# A minibinder for a Halobacteriales winged helix-turn-helix protein

The target was a winged helix-turn-helix domain-containing protein from the archaeal order Halobacteriales; the sequence used may be just one domain of it.

Target sequence: MDRQSAHWMKREDERILEFLEEEGLSTASLISREVFESVSMGHVRERLHMLAGAELVGSLTTDRTHWELTQAGQRYLDGDLDAENQPRPRLGRVLRND

Starting minibinder, 86 residues: MKSLEELIRLLAEYGGISEEDARRVFEAASRSSDPAVKEKFEAAVLLLELVARARRRGEPPPDERVTARAMRSLNRLVRRRVFGEQ

The predicted pose of the binder on its target:
């Protein structure tokens, strides 16, 4: 099982995607608390927005508090999708909540 | 207003567990002070309420895979953190 990550992805992104695969719909607060020892909720939220820009995760609600793995995200974890071929998230725009 | 019994039945259905086990899990999660259990329970109830509403209205429910994953996750978390199971 060899995953094909994109150049913009960080190590935390793999952990977030794996948590969503196992645990399902989750908040940034839950992910930060359960997955990481020292990664803040704010950083997790930043990564979730980046992953959403690449369509690897999606938000169930318009307030973007609850996150789920998409089919593309599942295929990425299964080694069946090259994340470099996904839409390219734009760091500045994602962080500005555009 | 949704009946508690309907939500428990849906938890059993999507979680792939008995109604007896779903009741135990639902009641334990609703009373838990563990932040992870509370947050997971809130996500689960959100999905179950959407499913119940969609069924009453004859509308498409949320993605079944998303719902099932959330219910199985709640069940595992409660068993591990509240019931002390492995």
């Amino acid at each position: 099982m060899d995953r094909q990550s994109a150049h913009w992805m960080k190590r935390e992104d793999e952990r977030i995607l794996e948590f969503l695969e196992e645990e399902g719909l989750s908040t940034a607060s839950l992910i930060s608390r359960e997955v990481f020892e020292s990664v803040s909720m704010g950083h997790v939220r930043e990564r979730l927005h980046m992953l959403a820009g690449a369509e690897l995760v999606g938000s169930l609600t318009t307030d973007r508090t609850h996150w789920e793995l998409t089919q593309a995200g599942q295929r990425y974890l299964d080694g069946d999708l090259d994340a470099e071929n996904q839409p390219r998230p734009r760091l500045g725009r994602v962080l500005r909540n555009d | 207003m949704k009946s508690l019994e309907e939500l428990i039945r849906l938890l059993a259905e999507y979680g792939g567990i008995s109604e007896e086990d779903a009741r135990r899990v639902f009641e334990a999660a609703s009373r838990s002070s563990d932040p992870a259990v509370k947050e997971k329970f809130e996500a689960a109830v959100l999905l179950l309420e959407l499913v119940a509403r969609a069924r009453r209205r004859g509308e498409p429910p949320p993605d079944e895979r998303v719902t099932a994953r959330a219910m199985r996750s709640l069940n595992r978390l409660v068993r591990r953190r509240v019931f002390g199971e492995q």

The site ran from an acidic helix end (target Glu21 to Glu23), through a loop carrying Leu25, to a helix bearing Leu30 and Arg33. Target Leu60, His66 and Glu68 lay alongside. The binder covered this surface with its third and fourth helices.

All structures and effects here were computed by structure prediction, not measured. Each variant was made from, and compared with, the best design so far, called the template.

## The acidic helix end and a binder loop

Arg76Met was predicted to be strongly deleterious. Binder Arg76, on helix 4, had formed salt bridges with target Glu22 and Glu23 and a hydrogen bond to the Glu22 backbone. With methionine, the binder could not be placed reliably. Methionine is long but neither charged nor a hydrogen-bond donor, which probably left it ill suited to these carboxylates.

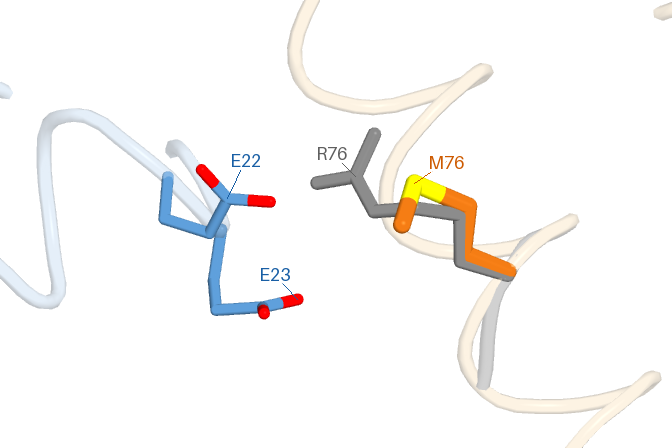
Arg76Met overlaid on the template's pose near target Glu22 and Glu23, with the old side chain gray, the new one orange and target residues blue. In every panel, a dashed line is a polar contact in that particular model; a bond that most other predictions lack is treated as absent in the text.

Pro61Leu was predicted to be neutral, and the template stayed as it was. Neither proline nor leucine in this binder loop made a lasting contact with the target, so there was apparently little to gain or lose.

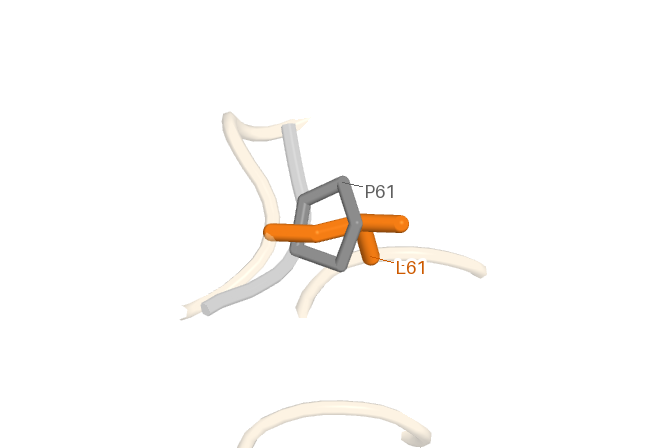
Pro61Leu, with no target residue close enough to be drawn.

## Around target Leu25 and Leu60

Lys40Leu was expected to hurt badly. From helix 3, binder Lys40 had donated hydrogen bonds to the backbone of target Glu23 and Leu25. A leucine side chain has nothing to offer backbone carbonyls, a likely reason why the modelled complex became uncertain.

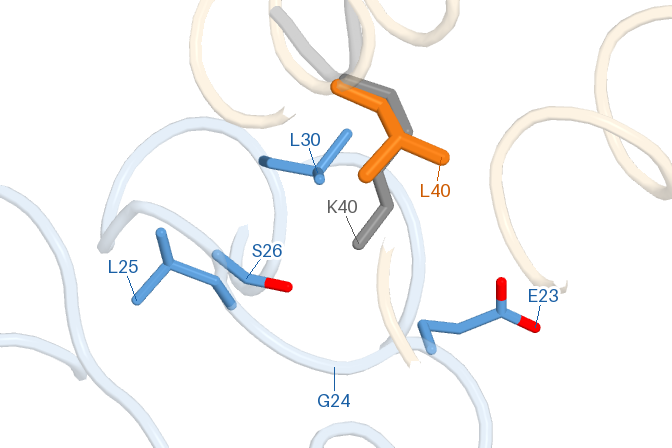
Lys40Leu laid onto the template's pose, with target Glu23, Leu25 and Ser26.

For Leu46Asn, the prediction was also strongly deleterious. Binder Leu46, farther along helix 3, had rested against target Leu60 and His66, whereas the variant found no convincing position. Asparagine is similar in shape, but its amide is presumably a poor partner for a leucine and a histidine ring.

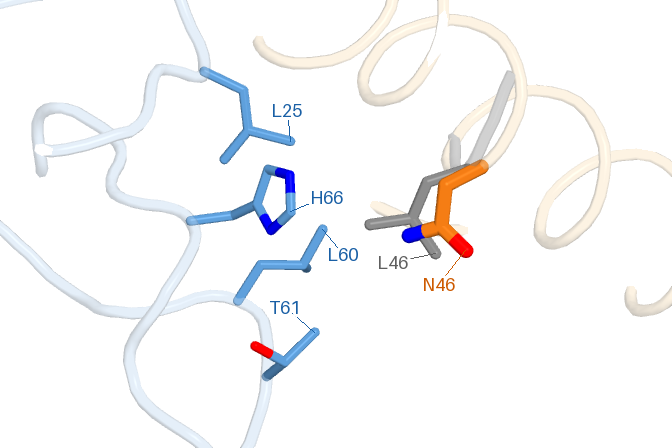
Leu46Asn superposed on the template's pose beside target Leu25, Leu60, Thr61 and His66.

Ser73His, on helix 4, was expected to hurt considerably. Binder Ser73 had sat snugly against target Glu23, hydrogen-bonding to both its side chain and its backbone. Histidine gave no dependable complex. It can donate a hydrogen bond, but its ring may have been too large for so close an approach.

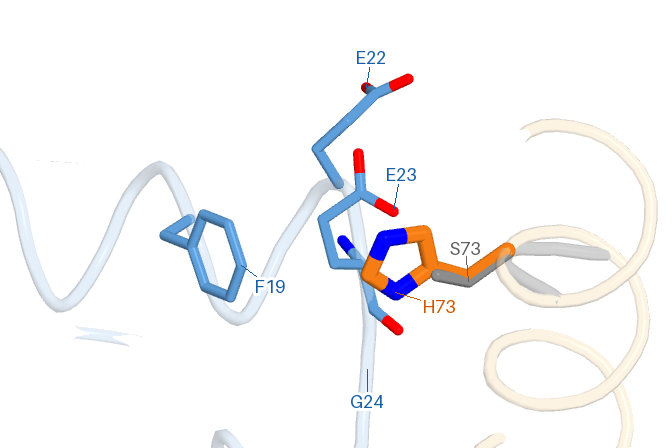
Ser73His overlaid on the template's pose near target Phe19, Glu22, Glu23 and Gly24.

Leu46Asp was predicted to be highly deleterious. As with asparagine, the leucine's packing against target Leu60 and His66 gave way to an uncertain arrangement. Since the neutral amide had fared badly too, the loss of nonpolar surface was a better explanation than charge alone.

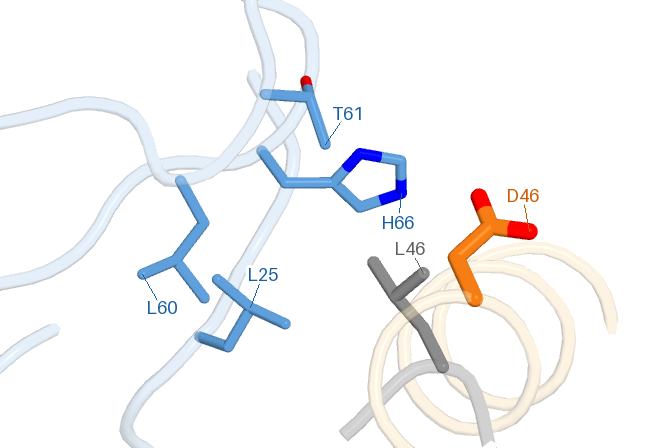
Leu46Asp with target Leu25, Leu60, Thr61 and His66.

## The strand at target Glu68

Together, Arg65Ser + Val66Phe were expected to hurt a great deal. Near the start of helix 4, binder Arg65 had only grazed target Gln71, while Val66 had leaned on target Glu68. The variant's placement was unreliable. An aromatic ring could have crowded the strand, but the effects of the two substitutions could not be separated.

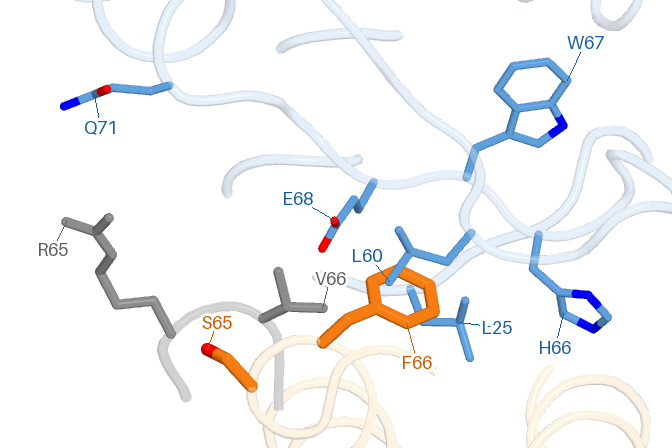
Arg65Ser + Val66Phe near target Leu25, Leu60, Glu68 and Gln71.

Val66Thr was predicted to be strongly beneficial and became the template. Threonine kept the valine's contact with target Glu68, added a hydrogen bond to it and also touched target Gly24. Swapping a methyl for a hydroxyl preserves the branched shape while giving the glutamate a partner, which plausibly explained the gain.

Elsewhere, binder Lys40 traded its hydrogen bond to the target Glu23 backbone for a salt bridge with that residue. Binder Asp63 also came close to target Glu68, a potentially repulsive pairing that did not cancel the benefit.

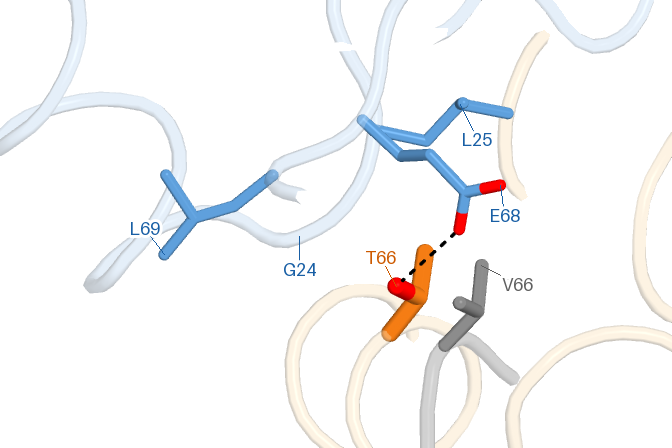
Val66Thr with target Gly24, Leu25, Glu68 and Leu69.

## Both sides of the Glu23 to Leu25 turn

On this template, Lys40Met was expected to hurt severely. Methionine could not replace the binder lysine's salt bridge with target Glu23, and no clear binding mode emerged. Because methionine mimics lysine's flexible chain, this result and the one for leucine suggested that the charged, hydrogen-bonding tip was what mattered.

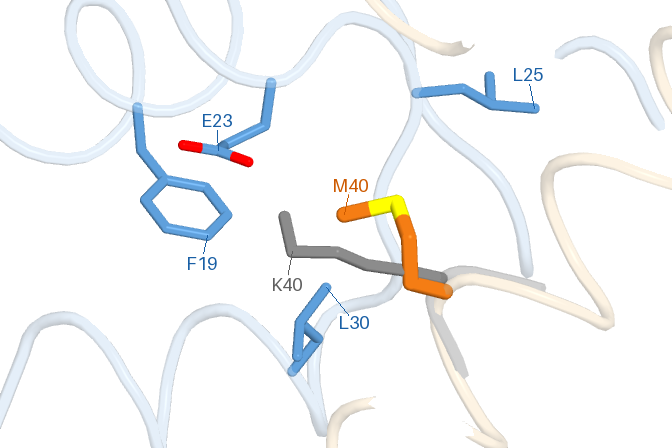
Lys40Met laid onto the template's pose, with target Phe19, Glu23, Leu25 and Leu30.

A strongly deleterious effect was predicted for Lys40Leu + Leu47Phe. Binder Lys40 had been paired with target Glu23, and Leu47, also on helix 3, had lain against target Leu25 and Leu60. The variant lacked a trustworthy pose. Lys40Leu alone had been very damaging on the starting design, so little could be learned about the phenylalanine.

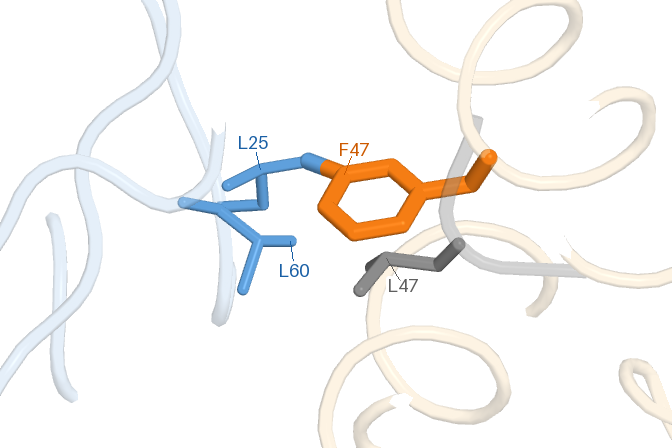
The Leu47Phe substitution beside target Leu25 and Leu60.

Ser73Gly was expected to hurt substantially. Glycine removed the side chain with which binder Ser73 had touched and hydrogen-bonded to target Glu23, and the complex was poorly defined. Glycine also tends to destabilize helices. Taken with the histidine result, this implied a need for a small polar side chain.

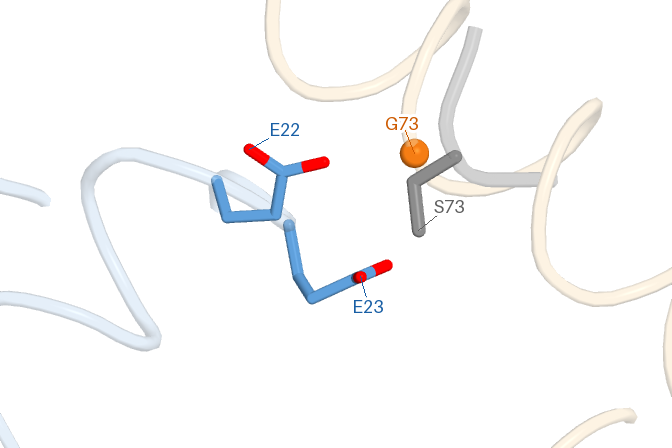
Ser73Gly near target Glu22 and Glu23.

## The patch from target His66 to Leu25

Leu46Ile + Glu64Pro was predicted to be beneficial, and both substitutions were carried forward. In the template, binder Leu46 had packed against target His66; isoleucine kept that contact and reached target Thr61 as well. Unlike asparagine and aspartate, it preserved the position's nonpolar character.

Binder position 64 had no persistent target contact before or after, but it began helix 4, where proline fits well and may have stiffened the backbone. Neither substitution was tried alone, so neither could take the credit. The gain came despite binder Leu47 losing touch with target Leu60 and binder Arg81 losing its salt bridge with target Glu34.

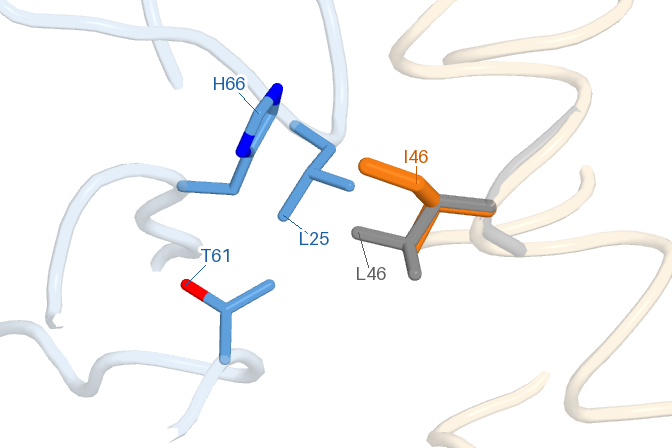
The Leu46Ile substitution with target Leu25, Thr61 and His66.

Ala43Val + Leu47Lys was expected to hurt markedly. Both binder residues had packed from helix 3 onto target Leu25, and the variant could not be positioned with confidence. Valine may have been too bulky for the alanine's space, or lysine may have brought a charge into a nonpolar contact; the pair did not reveal which.

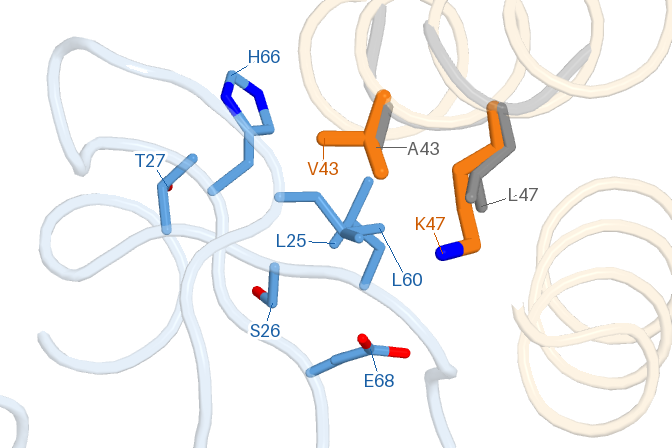
Ala43Val + Leu47Lys superposed on the template's pose near target Leu25, Ser26, Thr27 and Leu60.

## Polar contacts from target Glu23 to Arg33

Ser73Gly, repeated on the newer template, was again predicted to be strongly deleterious. The binder serine had still been packed against target Glu23 and hydrogen-bonded to it, and without it the pose was once more uncertain. The changes at binder positions 46 and 64 evidently did not compensate.

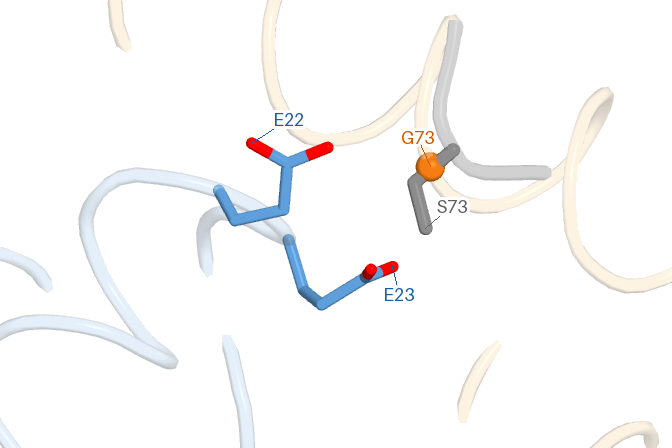
Ser73Gly in the newer template, with target Glu22 and Glu23.

With Glu39Gln, the expected harm was large. Binder Glu39, on helix 3, had formed a salt bridge with target Arg33, accepted hydrogen bonds from Thr27 and the Leu30 backbone, and packed against Leu30. Glutamine yielded no credible complex despite its nearly identical size. The carboxylate therefore seemed to be the key, since an amide loses the charge and turns an acceptor into a donor.

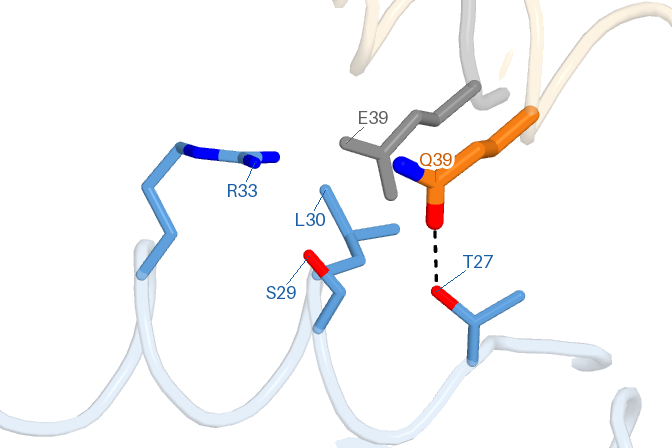
Glu39Gln with target Thr27, Ser29, Leu30 and Arg33.

## The loop backbone at target Leu25

Ala70Thr was expected to help, and it became the template. Binder Ala70, in the middle of helix 4, had only brushed target Glu23, Gly24 and Leu25. Threonine formed a hydrogen bond to the Leu25 backbone, apparently making use of a polar group that alanine could not satisfy.

Binder Lys40 shifted as well, giving up its salt bridge with target Glu23 for hydrogen bonds to Ser26 and the backbone of Glu23 and Leu25. Binder Thr66 and Arg69 no longer packed against target Gly24. The benefit may have reflected this whole rearrangement.

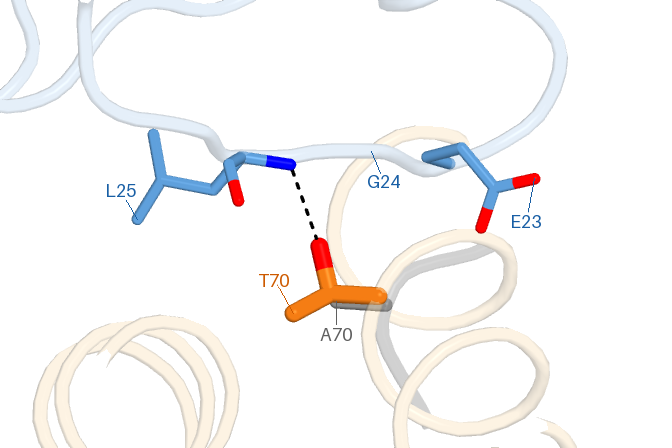
Ala70Thr with target Glu23, Gly24 and Leu25.

Thr70Met was predicted to be severely deleterious. It removed the binder hydroxyl that had bonded to the target Leu25 backbone, and the complex became ill defined. Alanine had been tolerated without that bond, so methionine's bulk against the loop was the likelier problem.

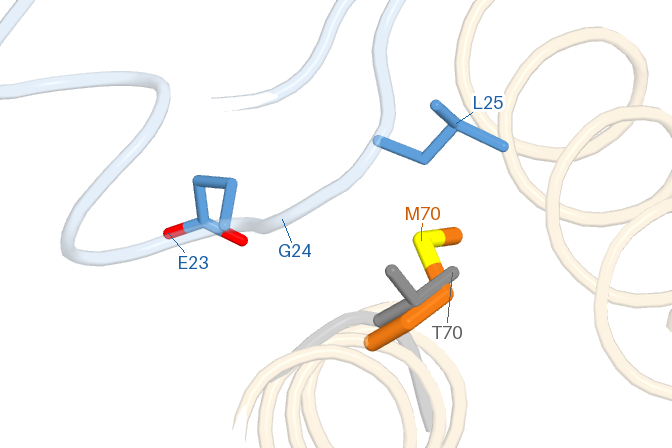
Thr70Met with target Glu23, Gly24 and Leu25.

## What the target wants from a binder

The best design was the starting sequence with Leu46Ile + Glu64Pro + Val66Thr + Ala70Thr. It was predicted to be far better than the start, with a confidently modelled interface.

Final sequence: MKSLEELIRLLAEYGGISEEDARRVFEAASRSSDPAVKEKFEAAVILLELVARARRRGEPPPDPRTTARTMRSLNRLVRRRVFGEQ

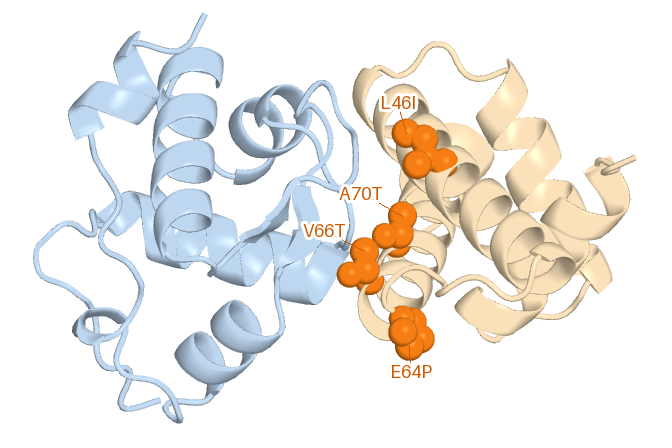
The whole final complex, with the target pale blue, the binder pale orange and the side chains that differ from the start as orange spheres.

The predictions favored specific charged side chains on the binder: Glu39 facing target Arg33, Lys40 reaching the Glu23 to Ser26 loop, and Arg76 beside Glu22 and Glu23. Binder Arg69 also hydrogen-bonded to target Gln74 and the Glu21 backbone, and binder Arg81 again paired with target Glu34, though neither arginine was varied.

They also favored small hydroxyl side chains along binder helix 4: Thr66 for target Glu68, Thr70 for the Leu25 backbone and Ser73 for Glu23. On helix 3, binder position 46 needed an aliphatic residue against target His66. Binder Ala43, Leu47 and Leu50 covered target Leu25 and Leu60, but none was changed in isolation.

The changes to avoid, according to the predictions, were neutralizing binder position 39, 40 or 76, making 46 polar, putting bulk at 70 or 73, and reducing 73 to glycine. The favored route was to keep those charges and the nonpolar packing, and to add a hydroxyl, with little change in size, where a target polar group lay within reach.